Recognition of a DUF2218 protein by an antibody Fv

The target is a DUF2218 domain-containing protein from Sphingomonadaceae. Its site is a largely helical surface with an adjoining loop, where basic side chains and histidines lie among aromatic and aliphatic ones.

Target sequence: MSFVSKAFVSTASGDKYVQQLIKHWSHRFETSYADGEGLVPFSDVASASFTSDPEGIRIVLRTSGAEEAETLRGVIESHLDRFAFREAPLSYTWEDGR

Starting Fv: VH: QVQLQESGPGLVKPSETLSLTCTVSGFSDEFEFYHWVRQAPGKGLEWLGVINGGGDAGYNTPFTSRLTISVDTSKNQFSLKLSSVTAADTAVYYCAREDDPAFEHWGQGTLVTVSS VL: EIVLTQSPDFQSVTPKEKVTITCRASQSVYIALHWYQQKPDQSPKLLIKHASELMSGIPSRFSGSGSGTDFTLTINSLEAEDAATYYCQQTYGGLLTFGQGTKLEIK

Modelled complex:
Amino acid sequence: MSFVSKAFVSTASGDKYVQQLIKHWSHRFETSYADGEGLVPFSDVASASFTSDPEGIRIVLRTSGAEEAETLRGVIESHLDRFAFREAPLSYTWEDGR
Amino acid sequence: QVQLQESGPGLVKPSETLSLTCTVSGFSDEFEFYHWVRQAPGKGLEWLGVINGGGDAGYNTPFTSRLTISVDTSKNQFSLKLSSVTAADTAVYYCAREDDPAFEHWGQGTLVTVSS
Amino acid sequence: EIVLTQSPDFQSVTPKEKVTITCRASQSVYIALHWYQQKPDQSPKLLIKHASELMSGIPSRFSGSGSGTDFTLTINSLEAEDAATYYCQQTYGGLLTFGQGTKLEIK
Repeated sequence: MSFVSKAFVSTASGDKYVQQLIKHWSHRFETSYADGEGLVPFSDVASASFTSDPEGIRIVLRTSGAEEAETLRGVIESHLDRFAFREAPLSYTWEDGR
Repeated sequence: QVQLQESGPGLVKPSETLSLTCTVSGFSDEFEFYHWVRQAPGKGLEWLGVINGGGDAGYNTPFTSRLTISVDTSKNQFSLKLSSVTAADTAVYYCAREDDPAFEHWGQGTLVTVSS
Repeated sequence: EIVLTQSPDFQSVTPKEKVTITCRASQSVYIALHWYQQKPDQSPKLLIKHASELMSGIPSRFSGSGSGTDFTLTINSLEAEDAATYYCQQTYGGLLTFGQGTKLEIK
């Protein structure tokens, strides 16, 4: 994994949204959820982790490069906003690493 | 694989409530999003709202006061109630399932006419 | 609300021609833009998801491109059966929207 993107999403309902998201994707991906952390392995080279607490959701997206990261940010945002429709759009501030 | 079918009355009087049900084969009761979309005669597609298997529903802004979407997972159904209808609510109503995140599966649509 | 504006509203076309339909979003939808075909008295049919991903069973003459706010559906060699209305749809926002539609007719 050569490209890492991170975001924090402020919401009081992060635990709810992460659990909904992980269950939503569990029929398509080998997801896992434990101790407030969800993992979605989109492919052999792309995965996202979602960690929630009372302040919000911390997202770590690992991809093969910047183009895939841009694609998957949009996918992540659209799905989280779907669960969070009452307060959408959520605010995403993405920061690249590496 | 997944099949959706709308059912309900085709004629509704003004000021009454339009009520439709979508029956889904292969219902995924926890994680898929199910939608209502309508199309007035000769017009474009209008998204009405969404529900997931857990019963969380969202509505397009013009409909927030009149529209209720609900789910009955034991029957593999989700439903639409649109109150206080007028002739402007005459349309073909479609149910659809969102699959990552486009609508790959649609019902056949049912025409609902609002008329005295 | 994210407004999707399609162009053109209507086009009369000859078989074998290349047809281009555009969809412009009022704000970025990244790649959460999808294309549907609707023939008279039928339900919409998903052609392309995520701007460029062609659905299984859809002829390869259909293609999609774009990201952000500007998207294009292309039919490389139009066939008579492609006469239909085409809609773009965005699913990025919490309030989903469709474009107003583009009707293609055969000359």

The structures and binding effects described here, however plausible, are computed and have not been measured. Binder residues are marked HC for heavy chain or LC for light chain, and unmarked residues belong to the target. Numbering is sequential along each chain.

In the starting design, which is the first running best, HC D56, HC E98 and HC D100 form salt bridges with target K16, R82 and R28, respectively. HC F31 and HC F33 lie against target H24, while LC Y30, LC I31 and LC Y92 cover the stretch from target E70 to S78.

The first design tests HC G58A + LC Y92F + LC L96I, and the predicted result is parity with the running best. HC A58 and LC I96 turn grazing contacts into packing against target F85 and R82, respectively. LC F92 lacks the hydroxyl that bonded to target E77 but still rests against that residue. Small gains and losses may cancel, and the edits are not kept.

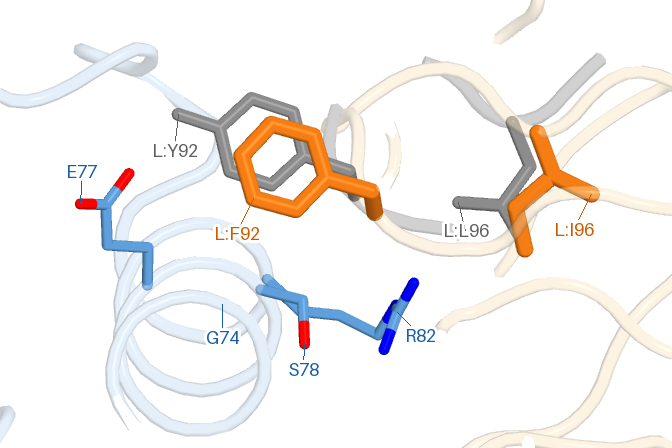
LC Y92F + LC L96I near target G74, E77, S78 and R82, with old side chains gray, new ones orange and target residues blue. In every panel, a dashed line is a polar contact in that particular model; a bond that most other predictions lack is treated as absent in the text.

Following HC F31D + HC F33Y + HC Y34W, the target is expected to be bound less well than by the running best. In CDR-H1, HC F31 originally lies against target K23 and H24, HC F33 meets H24, R82 and F83, and HC Y34 has no lasting contact. The variant cannot be placed reliably, so lost aromatic packing is only one possible cause.

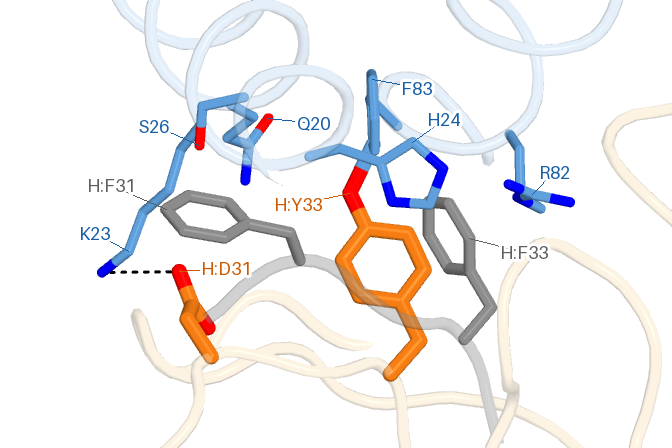
HC F31D + HC F33Y near target K23, H24, R82 and F83.

Carrying LC A32D, the binder is impaired in predicted binding relative to the running best. This CDR-L1 alanine makes no persistent contact, and the variant settles into no dependable pose. The contacts do not explain the loss.

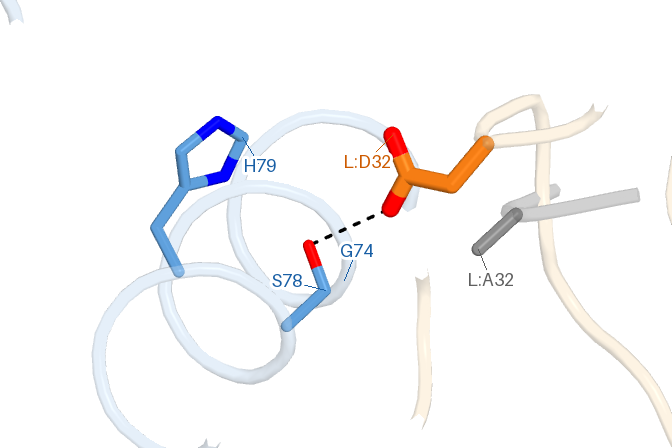
LC A32D near target G74, S78 and H79.

Against the target, HC P101T + LC I31Q + LC T91K is computed to perform worse than the running best. Beforehand, HC P101 grazes target S78, LC I31 rests on T71, and LC T91 bonds through its backbone to R82. A lysine near that arginine might be repelled, but the new pose is uncertain and no single edit can be blamed.

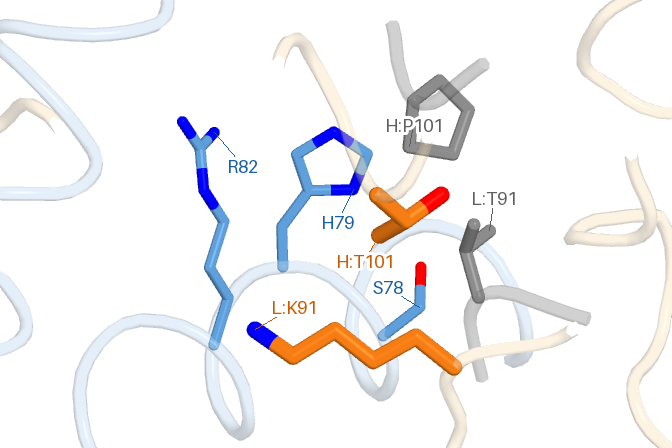
HC P101T + LC T91K near target S78, H79 and R82.

HC P101E, when placed in the running best, shifts predicted binding favorably. Where the CDR-H3 proline only brushes target S78, glutamate forms a hydrogen bond to it and lies against H79. A longer side chain that accepts hydrogen bonds seems to suit this polar patch. This design becomes the running best.

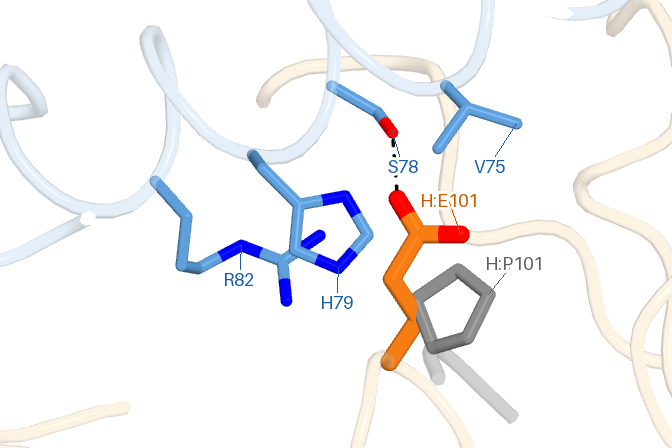
HC P101E near target V75, S78, H79 and R82.

In the modelled complex, LC Y30W is an affinity-reducing edit. The CDR-L1 tyrosine sits against target E70 and G74, whereas the tryptophan variant has no reliable placement. The larger ring may fit poorly in this arrangement, and tyrosine stays.

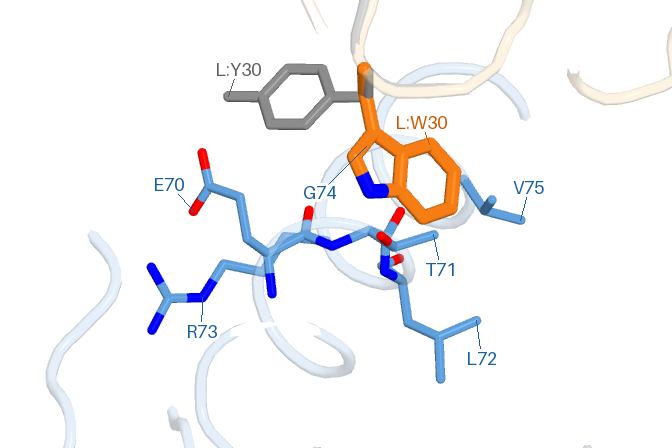
LC Y30W, laid onto the earlier design's pose, near target E70, T71, G74 and V75.

When LC Y30N is examined for binding, the prediction is parity with the running best. Asparagine keeps the contact with target G74 and trades ring packing on E70 for a hydrogen bond to its backbone. LC Y92 also gains contact with G74. The exchange appears even and is not carried forward.

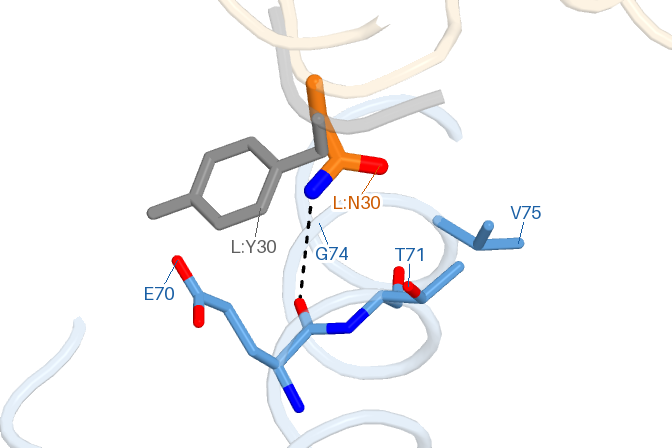
LC Y30N near target E70, T71, G74 and V75.

Following HC N52D + LC Y30W + LC G94Y, the target is predicted to be bound better than by the running best. The pose shifts. In CDR-H2, HC N52 hardly reaches target Q20, but the aspartate forms a salt bridge with K16 and meets F85. LC W30 lies on target V75 and H79, away from the tyrosine's partners E70 and G74. In CDR-L3, LC Y94 spreads over target D81, R82, A88 and P89, where glycine had no steady contact.

Elsewhere, HC F33 stops packing against target R82, HC D100 stops packing against R28, and HC E101 gives up its bond to S78 while gaining contact with H24. Since tryptophan alone is unfavorable, its accommodation here probably depends on the other edits or the new pose. All three edits enter the running best.

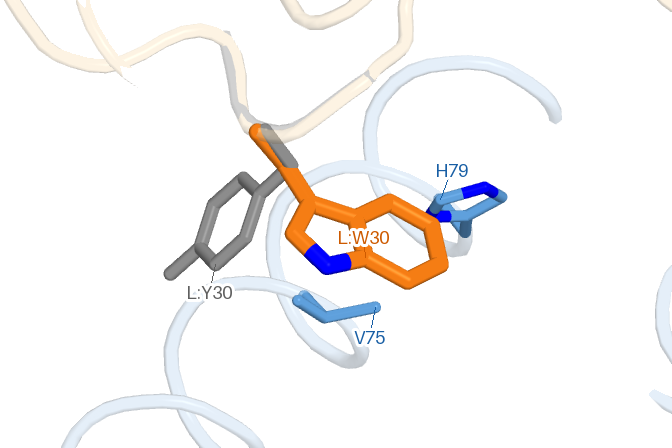
LC Y30W near target V75 and H79, with the old binder laid onto the new pose.

With HC D56F, the binder has weaker computed binding than the running best. The CDR-H2 aspartate now pairs with both K16 and R86 of the target. Phenylalanine packs broadly, on K16 and from F83 to R86, but forfeits these salt bridges, and the one from HC D52 to K16 also disappears. Charge pairing appears to be worth more here than added nonpolar surface.

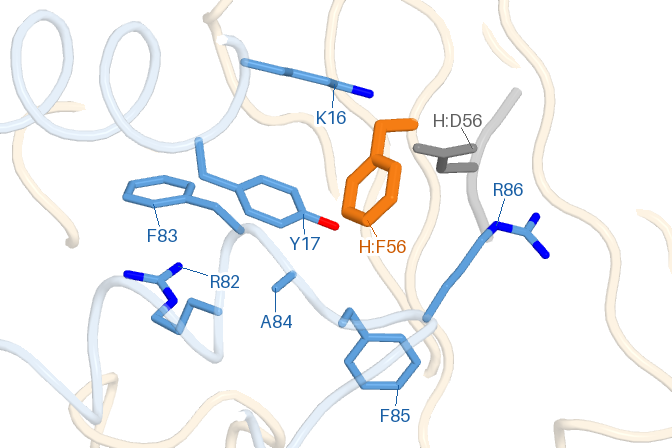
HC D56F near target K16, F83, A84, F85 and R86.

The reversion LC Y94G is modelled as performing worse against the target than the running best. Packing on target D81, R82, A88 and P89 dwindles to a glancing contact with R82. This isolates one member of the earlier triple edit and supports a contribution from the tyrosine itself, which is retained.

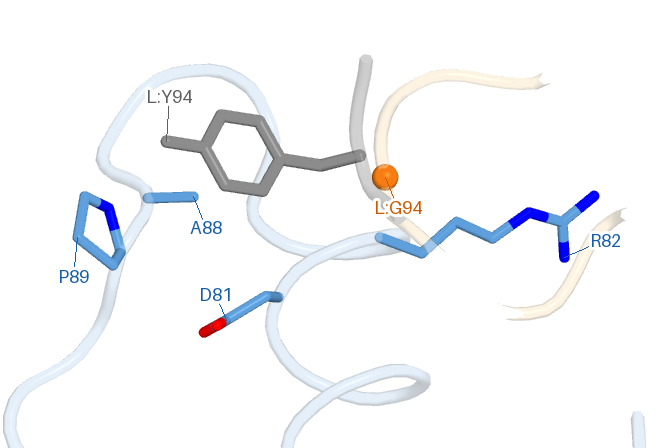
LC Y94G near target D81, R82, A88 and P89.

Placed in the running best, HC D56E leaves predicted binding where it was. Glutamate keeps the salt bridge with target R86 and the contact with F85, although it no longer pairs with K16. Taken with the phenylalanine result, this suggests that negative charge matters more than exact length. Aspartate stays.

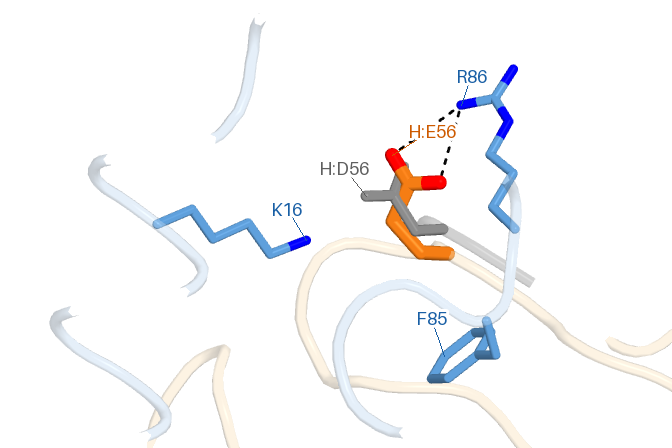
HC D56E near target K16, F85 and R86.

For the complex, HC F33Q is predicted to be an affinity-enhancing edit. In the shifted pose, the phenylalanine rests on target F83 and F85. Glutamine keeps F85 and adds a hydrogen bond to R82, while HC F31 gains contact with K16 and LC L96 with R82. An amide plausibly suits this border between an aromatic ring and a charged group. This design becomes the running best.

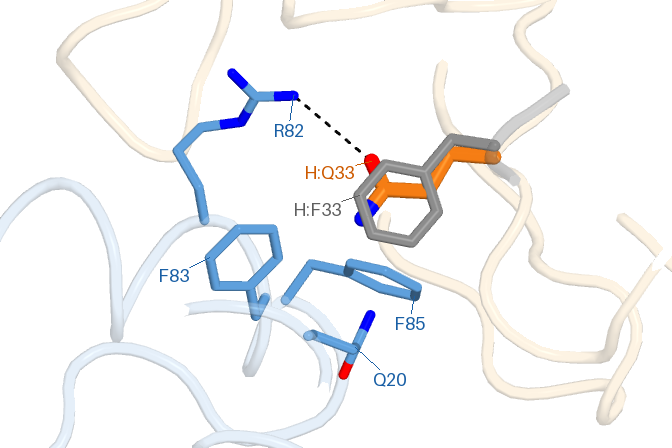
HC F33Q near target Q20, R82, F83 and F85.

LC A32D is examined again in this background, and the computed result is parity with the running best. Unlike alanine, aspartate reaches target H79 with a hydrogen bond. HC E101 gains a salt bridge with R82, but HC Q33 loses its bond to that arginine, perhaps offsetting the gains. An edit that was unfavorable in the starting design is thus tolerated here, though not kept.

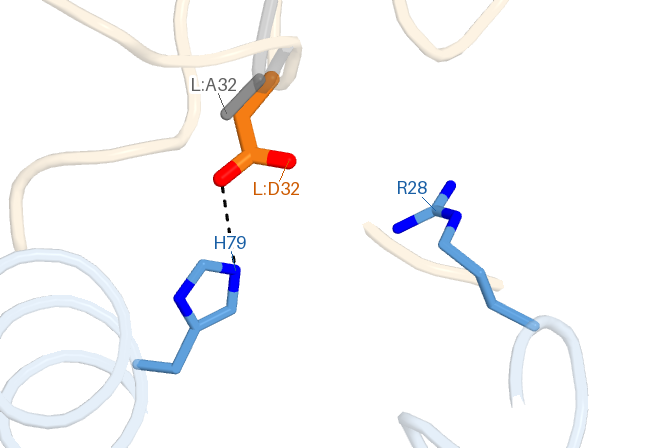
LC A32D near target R28 and H79.

Following HC V50Q + HC G58M + HC E101N, binding is expected to be far weaker than for the running best. HC M58 gains contact with target F85, but HC Q50 largely loses the valine's packing on that ring. HC N101 still touches target H24, without the glutamate's hydrogen bonds to H24 and H79. HC Q33 also loses its contacts with R82 and F85. Weakening two patches at once may explain the size of the loss, which cannot be divided among the edits.

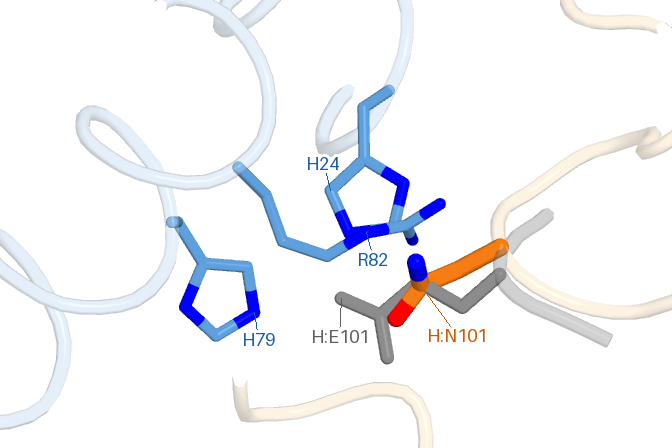
HC E101N near target H24, H79 and R82.

Carrying LC A51G, the binder is essentially unchanged in predicted binding relative to the running best. Neither residue at this CDR-L2 position makes lasting contact with the target, and alanine stays.

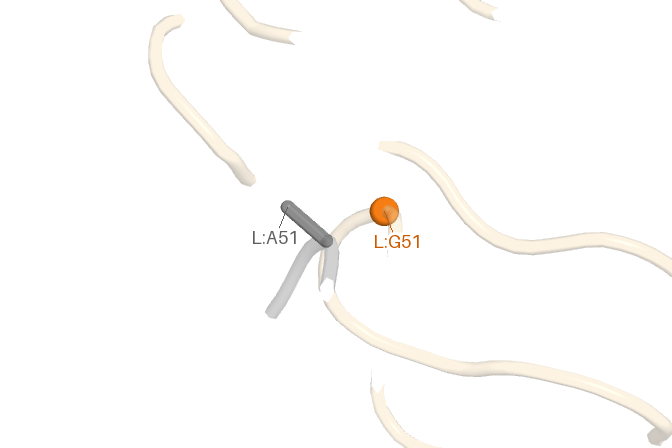
LC A51G, with no target residue close enough to be drawn.

The best design overall carries HC F33Q + HC N52D + HC P101E + LC Y30W + LC G94Y. It is predicted to bind far better than the starting design, and its interface is modelled with moderate confidence.

Final Fv: VH: QVQLQESGPGLVKPSETLSLTCTVSGFSDEFEQYHWVRQAPGKGLEWLGVIDGGGDAGYNTPFTSRLTISVDTSKNQFSLKLSSVTAADTAVYYCAREDDEAFEHWGQGTLVTVSS VL: EIVLTQSPDFQSVTPKEKVTITCRASQSVWIALHWYQQKPDQSPKLLIKHASELMSGIPSRFSGSGSGTDFTLTINSLEAEDAATYYCQQTYGYLLTFGQGTKLEIK

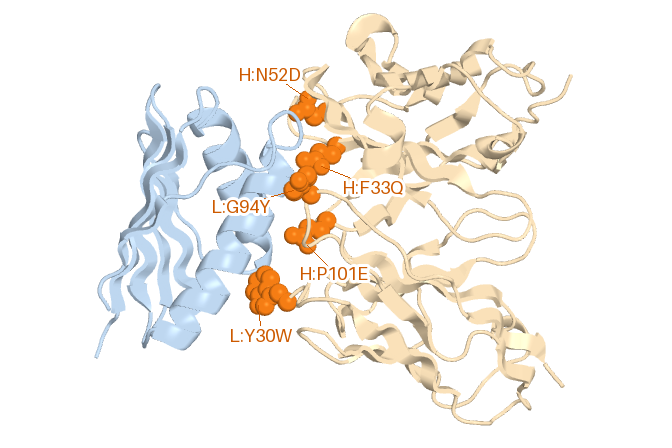
The final complex, with the target pale blue, the binder pale orange and side chains that differ from the start as orange spheres.

The predictions favor a binder that meets this target's basic residues with acids: HC D52 and HC D56 at K16, HC D56 also at R86, HC E98 at R82, and HC D29 at K23. They favor hydrogen-bonding side chains for the polar groups nearby, with HC E101 at target H24 and H79 and HC Q33 at R82. Packing completes the interface, with LC Y94 across target D81, A88 and P89, HC V50 on F85, HC F31 along K16, Q19 and Q20, LC Y92 on G74 and S78 and, in the shifted pose, LC W30 on V75 and H79. The predictions disfavor trading the acid at HC 56 for a nonpolar ring, removing the ring at LC 94, and disturbing the F85 packing and the histidine bonds together. At LC 30 and LC 32, they suggest that the value of a side chain depends on the rest of the design and its pose.